User: The target is the uncharacterized HIT-like protein slr1234 from Synechocystis sp.

Target sequence: MAEDTIFSKIIRREIPAAIVYEDDLCLAFKDVNPQAPVHVLLIPKKPLPQLSAATPEDHALLGHLLLKAKEVAADLGIGDQFRLVINNGAEVGQTVFHLHLHILGGRPFSWPPG

Starting nanobody, numbered sequentially: ELQLVESGGGLVQAGGSLTVSCAASGFIDIINYIGWSRQAPGKERELVAMIIYGIFKFYADTVEGRFTISRDNAKNTLYLQMNSLKPEDTAMYYCVADVARKRGGIPRNEEYWGQGTQVTVSG

A model of the two together, with the target as the first chain:
Amino acid sequence: MAEDTIFSKIIRREIPAAIVYEDDLCLAFKDVNPQAPVHVLLIPKKPLPQLSAATPEDHALLGHLLLKAKEVAADLGIGDQFRLVINNGAEVGQTVFHLHLHILGGRPFSWPPG
Amino acid sequence: ELQLVESGGGLVQAGGSLTVSCAASGFIDIINYIGWSRQAPGKERELVAMIIYGIFKFYADTVEGRFTISRDNAKNTLYLQMNSLKPEDTAMYYCVADVARKRGGIPRNEEYWGQGTQVTVSG
């Protein structure tokens, strides 16, 4: 499993990030290349590489992440209108194999999503 | 498969300048970051400078304003221009890159390191 990624370095504060939320289980910070007026990454501190690698033991962590994504969206002023994206796998755009939820908002989004 | 080869190290007097280079070769799909780490005698490795996602540059506080990282995509070469060198900059300078790779069916990020190039700054 990939245990050291750029997100690992951000958690350890070896690389700076614009952190907007942190607790014992997760960290949220602004994406350096935003795709929307609000674009934040929410990551577990546990180095879970992908959603598809999660096990039933991750149930509480995953639930925590979804609830915190809602709270972070609200704190950033997009609580009523936001999109969450998880890219699972390189062919759909995952390049850092540390689970991260994109929290996107601040403009209208189109359908379909890709 | 990714190979990183550093060059350009040497002896330089304090206040001088030096450029080190890192030639990247091999088959790589995506580089999430590429940069420079250094290790002085008796010290731990220190991240010096990094290019993240090919466009965002980061510098350690100890070198900011004096060092400039750049990349020539056509030559697949990473550079570190070091100005106003101090004896404290004396170290082995390593090129380091993070590559997204599928290994044994499991995708992972793997960090590749070169063998290093020595920079010695005499006072």

All structures and binding outcomes here are computed predictions, not measurements.

What does N32P/A100L/I106G/R108K do to the nanobody?

Advisor: Predicted binding is greatly reduced. In CDR1, N32 hydrogen-bonds to target T95, including its backbone, which a proline side chain cannot do. The variant has no reliable docked position, so blaming that loss is only an inference.

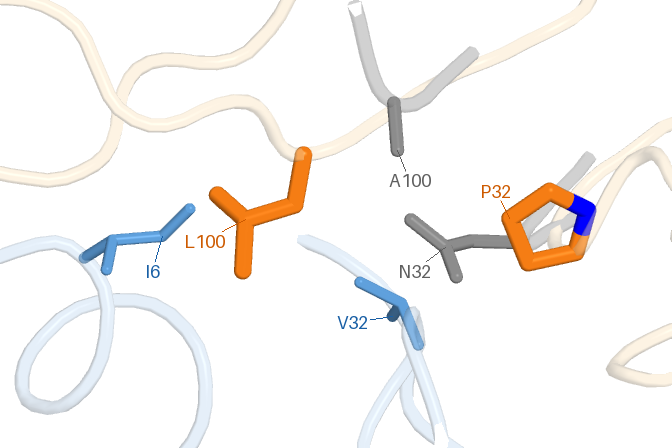
A100L and N32P near target I6 and V32, with the old binder overlaid on the new pose, old side chains gray, new ones orange and target residues blue. Each close-up shows one of several predicted models, with close polar atoms joined by dashes; a bond that most other predictions lack is treated as absent in the text.

User: What about I30Y/N32K/I52Y/N109I?

Advisor: The calculation strongly disfavors it. Binder I30 and N32 originally meet target T95, and binder I52 rests against target I6. In CDR3, N109 hydrogen-bonds to the backbone of target T95 and F97, and isoleucine lacks its polar amide. No dependable complex emerges to show which change matters.

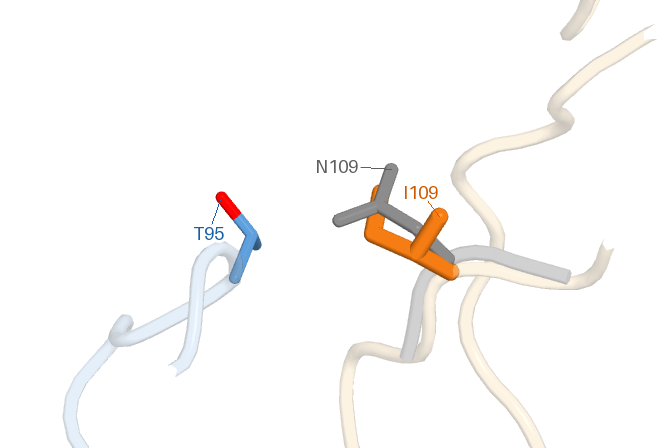
N109I near target T95, with the old binder overlaid on the new pose.

User: And I30S/N109M?

Advisor: Predicted binding is sharply reduced, with no settled placement. Serine offers target T95 less surface than isoleucine, and methionine cannot reproduce the hydrogen bonding of an asparagine side chain.

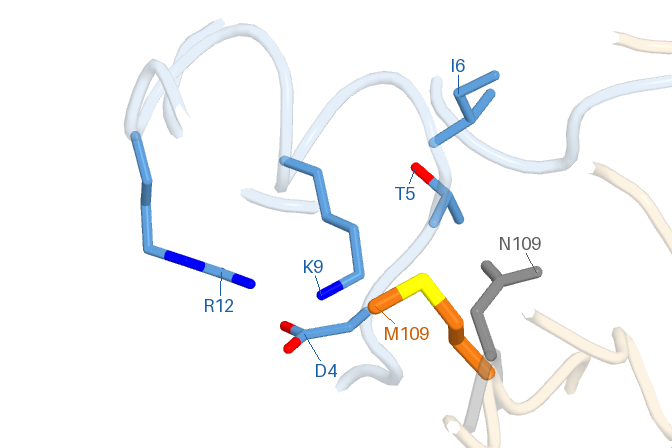
N109M near target T5, I6 and K9, with the binders overlaid.

User: How does P107D/N109W fare?

Advisor: It is heavily disfavored by the calculation, and its docking is uncertain. Aspartate puts a charge where binder P107 lay against target Q50 and F97. Each N109 replacement accompanies a large decline, suggesting that its small amide matters, though none is tested alone.

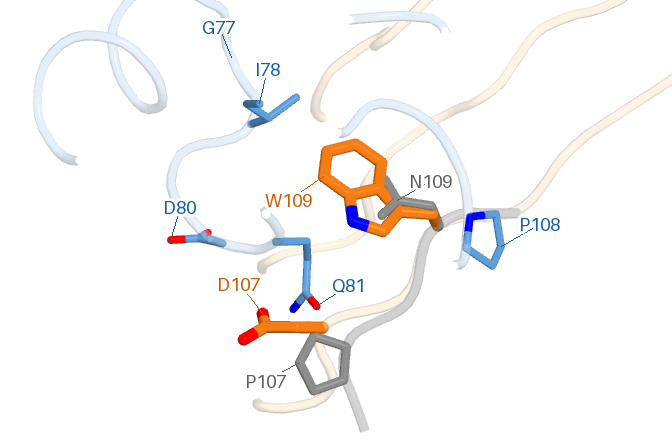
N109W and P107D near target I78, D80 and Q81, with the binders overlaid.

User: What does P107G/E110R do?

Advisor: Predicted binding is essentially unchanged. Proline's packing gives way to hydrogen bonds from the binder backbone at G107 and G105 to target Q50, perhaps because glycine loosens CDR3. Binder R110 reaches target E3, while binder A100 loses target F97.

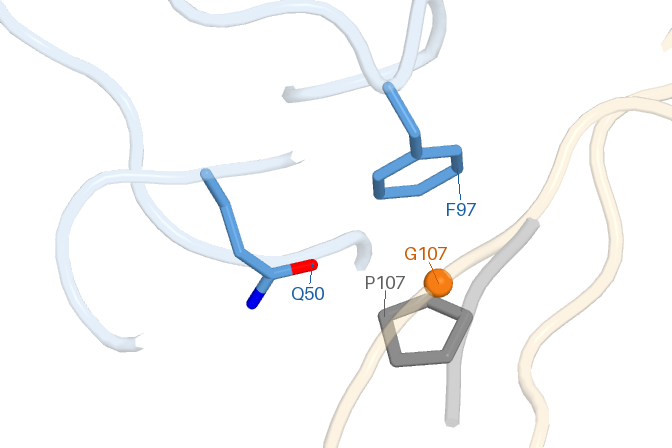
P107G beside target Q50 and F97.

User: And P107G/R108Y?

Advisor: The calculation finds little difference. The same backbone bonds to target Q50 appear, but binder M50 loses target I15. Tyrosine, like the arginine it replaces, only grazes target F97. The starting nanobody remains the best design so far.

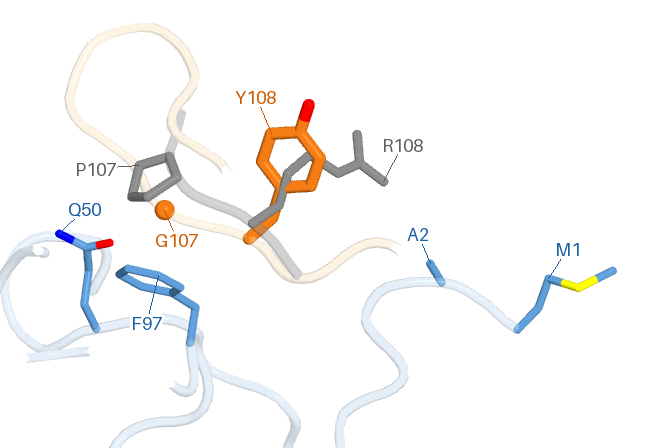
P107G and R108Y with target M1, A2, Q50 and F97.

User: What about D98Y/R108Y?

Advisor: Predicted binding is greatly reduced, and the complex is poorly defined. Since R108Y is tolerated in the previous variant, suspicion falls on D98Y. Binder D98 only brushes target D4, but a bulky ring may not fit at this end of CDR3.

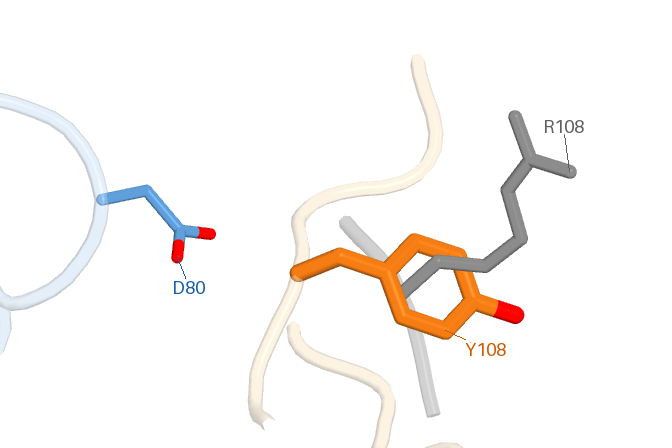
R108Y near target D80, with the binders overlaid.

User: How does I30K/N32I/P107G/R108W fare?

Advisor: Predicted binding is improved, making this the best design so far. Binder I32 trades asparagine's hydrogen bonds to target T95 for packing against target I6, T95 and V96. A branched hydrocarbon plausibly suits this largely nonpolar patch, although the mutation is not isolated. Binder K30 makes no lasting contact here, and G107 and W108 only skim the target.

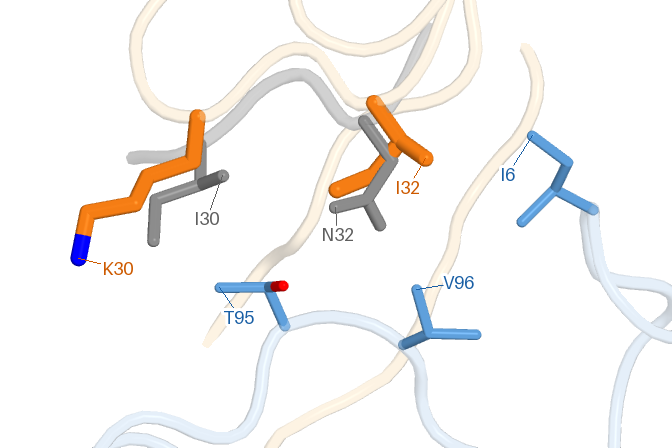
N32I and I30K with target I6, T95 and V96.

User: On that background, what does I32P/W108K do?

Advisor: It reduces predicted binding. Proline keeps target T95 and V96 but no longer reaches target I6, while lysine moves against target E3. Contacts also shift in CDR2, and binder A100 loses target T95. The shorter reach of proline may contribute.

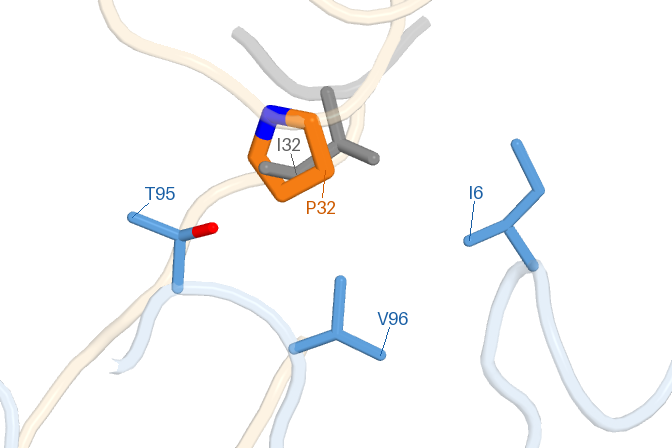
I32P with target I6, T95 and V96.

User: And Y33E/G107W?

Advisor: The calculation strongly disfavors it and gives no trustworthy arrangement. Glutamate removes the CDR1 ring that lies against target I6 and K9, and tryptophan adds bulk where there was no side chain. Either could be responsible.

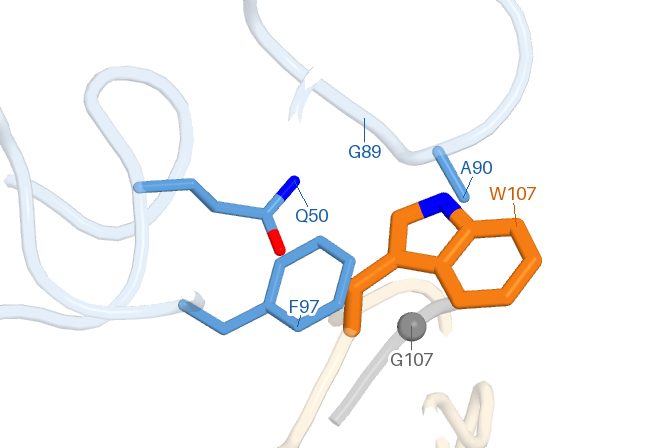
G107W with target Q50, G89, A90 and F97.

User: What about Y53E/D98E?

Advisor: It is slightly favored by the calculation and becomes the best design so far. Where binder D98 hardly reached the target, E98 lies against target T5 and hydrogen-bonds to the backbone of target I6, plausibly thanks to its extra methylene. Binder Y33 gains a hydrogen bond to target K9, while Y53E gives up packing against target V32.

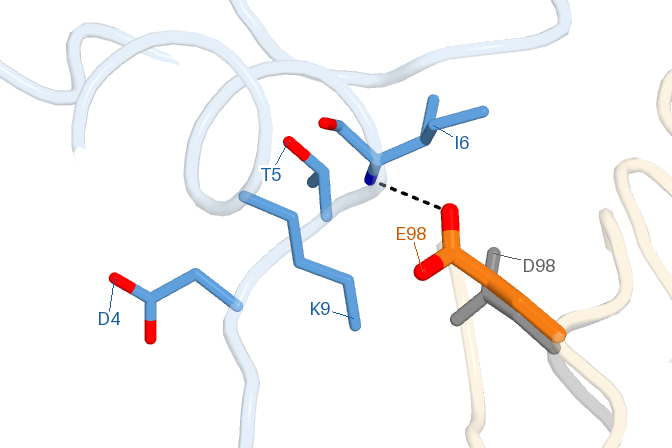
D98E with target D4, T5, I6 and K9.

User: What does I55V/K57I/A100L/I106K do from there?

Advisor: Predicted binding stays about the same, so these mutations are dropped. Leucine adds target F97 to alanine's contact with target T95, but the shorter valine draws back from target N33. The bond from binder Y33 to target K9 also disappears, so gains and losses may cancel. Binder positions 57 and 106 stay clear of the target.

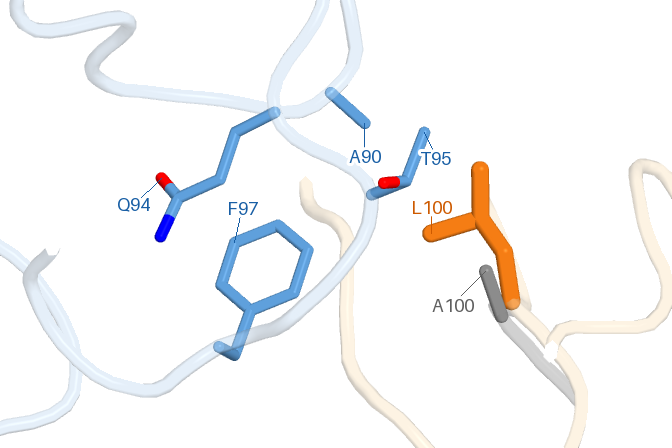
A100L with target A90, Q94, T95 and F97.

User: And E53T/K102A/G107M/W108K?

Advisor: Predicted binding is greatly reduced. K102A removes a contact with target A90, and although binder M107 settles against target A90 and F97, binder I32 loses target I6 and V96. Added bulk in CDR3 may shift CDR1 off its patch, but the mutations cannot be separated.

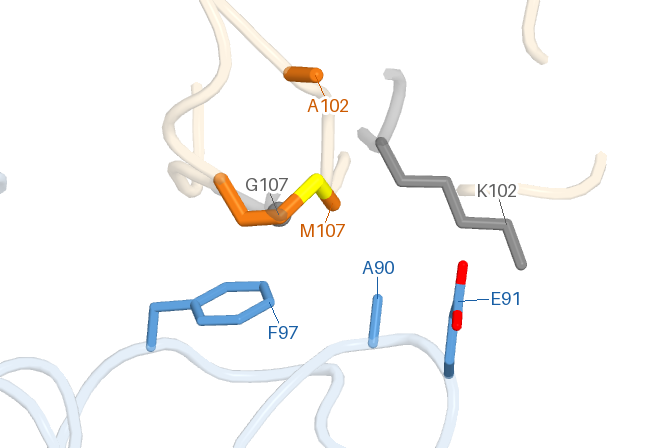
G107M and K102A with target A90, E91 and F97.

User: How does I55D/W108R fare?

Advisor: The calculation shows no real change, and the variant is not kept. Arginine replaces a glancing contact with target F97 by a salt bridge to target E3, while I55D loses packing against target N33. These may offset each other, or both may matter little.

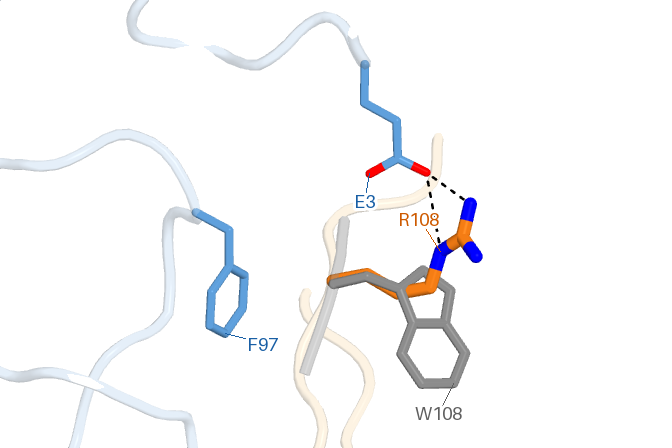
W108R with target E3 and F97.

User: What about K30P/W108Y?

Advisor: Predicted binding is about level, so the best design so far stands. In that design binder K30 touches target T95, which proline does not, and tyrosine grazes target F97 much as tryptophan does. Binder I32 also loses target I6, and binder Y33 its bond to target K9. The contacts do not explain why this costs so little.

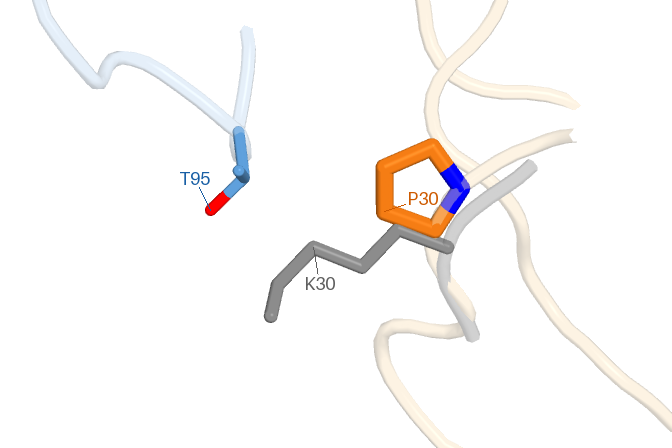
K30P beside target T95.

User: And F56M/A100L?

Advisor: Predicted binding is slightly improved, and both mutations carry forward. Methionine keeps phenylalanine's contact with target V32, which binder E53 now also touches. Leucine exchanges alanine's contact with target T95 for the ring of target F97, a natural nonpolar partner. A100L also appears in variants without a gain, so the credit belongs to the pair.

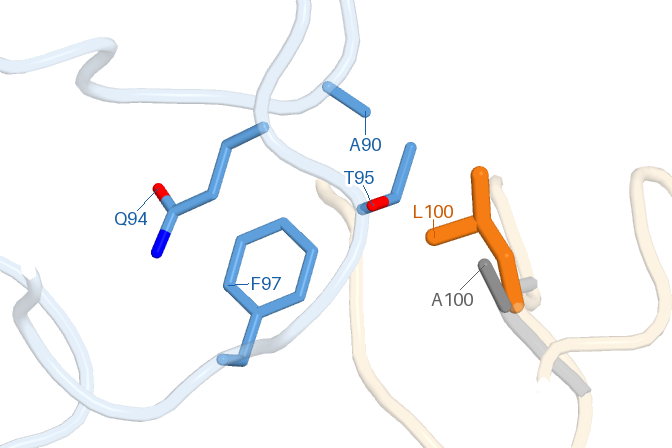
A100L with target A90, Q94, T95 and F97.

User: What does D29G/I55V do?

Advisor: It leaves predicted binding effectively unchanged and is not adopted. Binder position 29 has no stable contact either way. Valine loosens isoleucine's contact with target N33, while binder N109 picks up target V96.

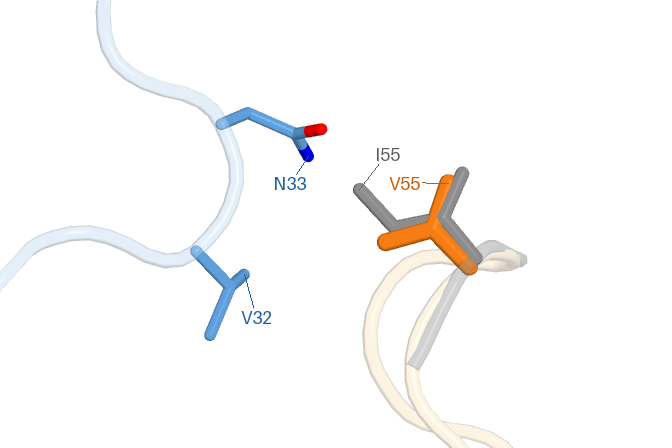
I55V with target V32 and N33.

User: Which design is best overall, and what does this target want?

Advisor: The best carries I30K/N32I/Y53E/F56M/D98E/A100L/P107G/R108W. Its predicted binding is greatly improved over the start, with moderate confidence in the modelled interface.

Final sequence: ELQLVESGGGLVQAGGSLTVSCAASGFIDKIIYIGWSRQAPGKERELVAMIIEGIMKFYADTVEGRFTISRDNAKNTLYLQMNSLKPEDTAMYYCVAEVLRKRGGIGWNEEYWGQGTQVTVSG

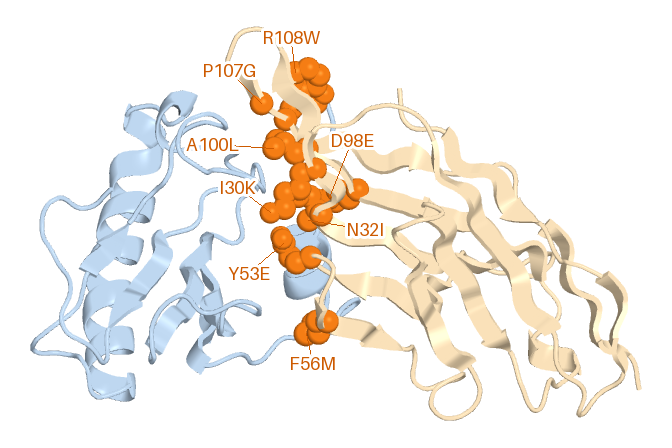
The final complex, with the target pale blue, the binder pale orange and side chains that differ from the start as orange spheres.

The predictions favor nonpolar packing combined with hydrogen bonds to the target's backbone, though every preference is inferred from combined mutations. Binder I32, Y33 and I52 gather around target I6, with the tyrosine also bonding to target K9 beside a salt bridge from binder E111. Hydrophobic binder L47, M50 and F58 cover target I15 and P16, binder M56 meets target V32, and binder L100 meets target F97.

For backbone bonding, the calculation favors glutamate at binder 98, reaching target I6, and asparagine at binder 109, reaching target T95 and F97. Binder positions 30, 55 and 108 tolerate varied side chains, and 107 accepts glycine or proline.

On the binder, the predictions argue against replacing N109 or the Y33 ring, and against proline at 32, tyrosine at 98, or a bulky or acidic residue at 107.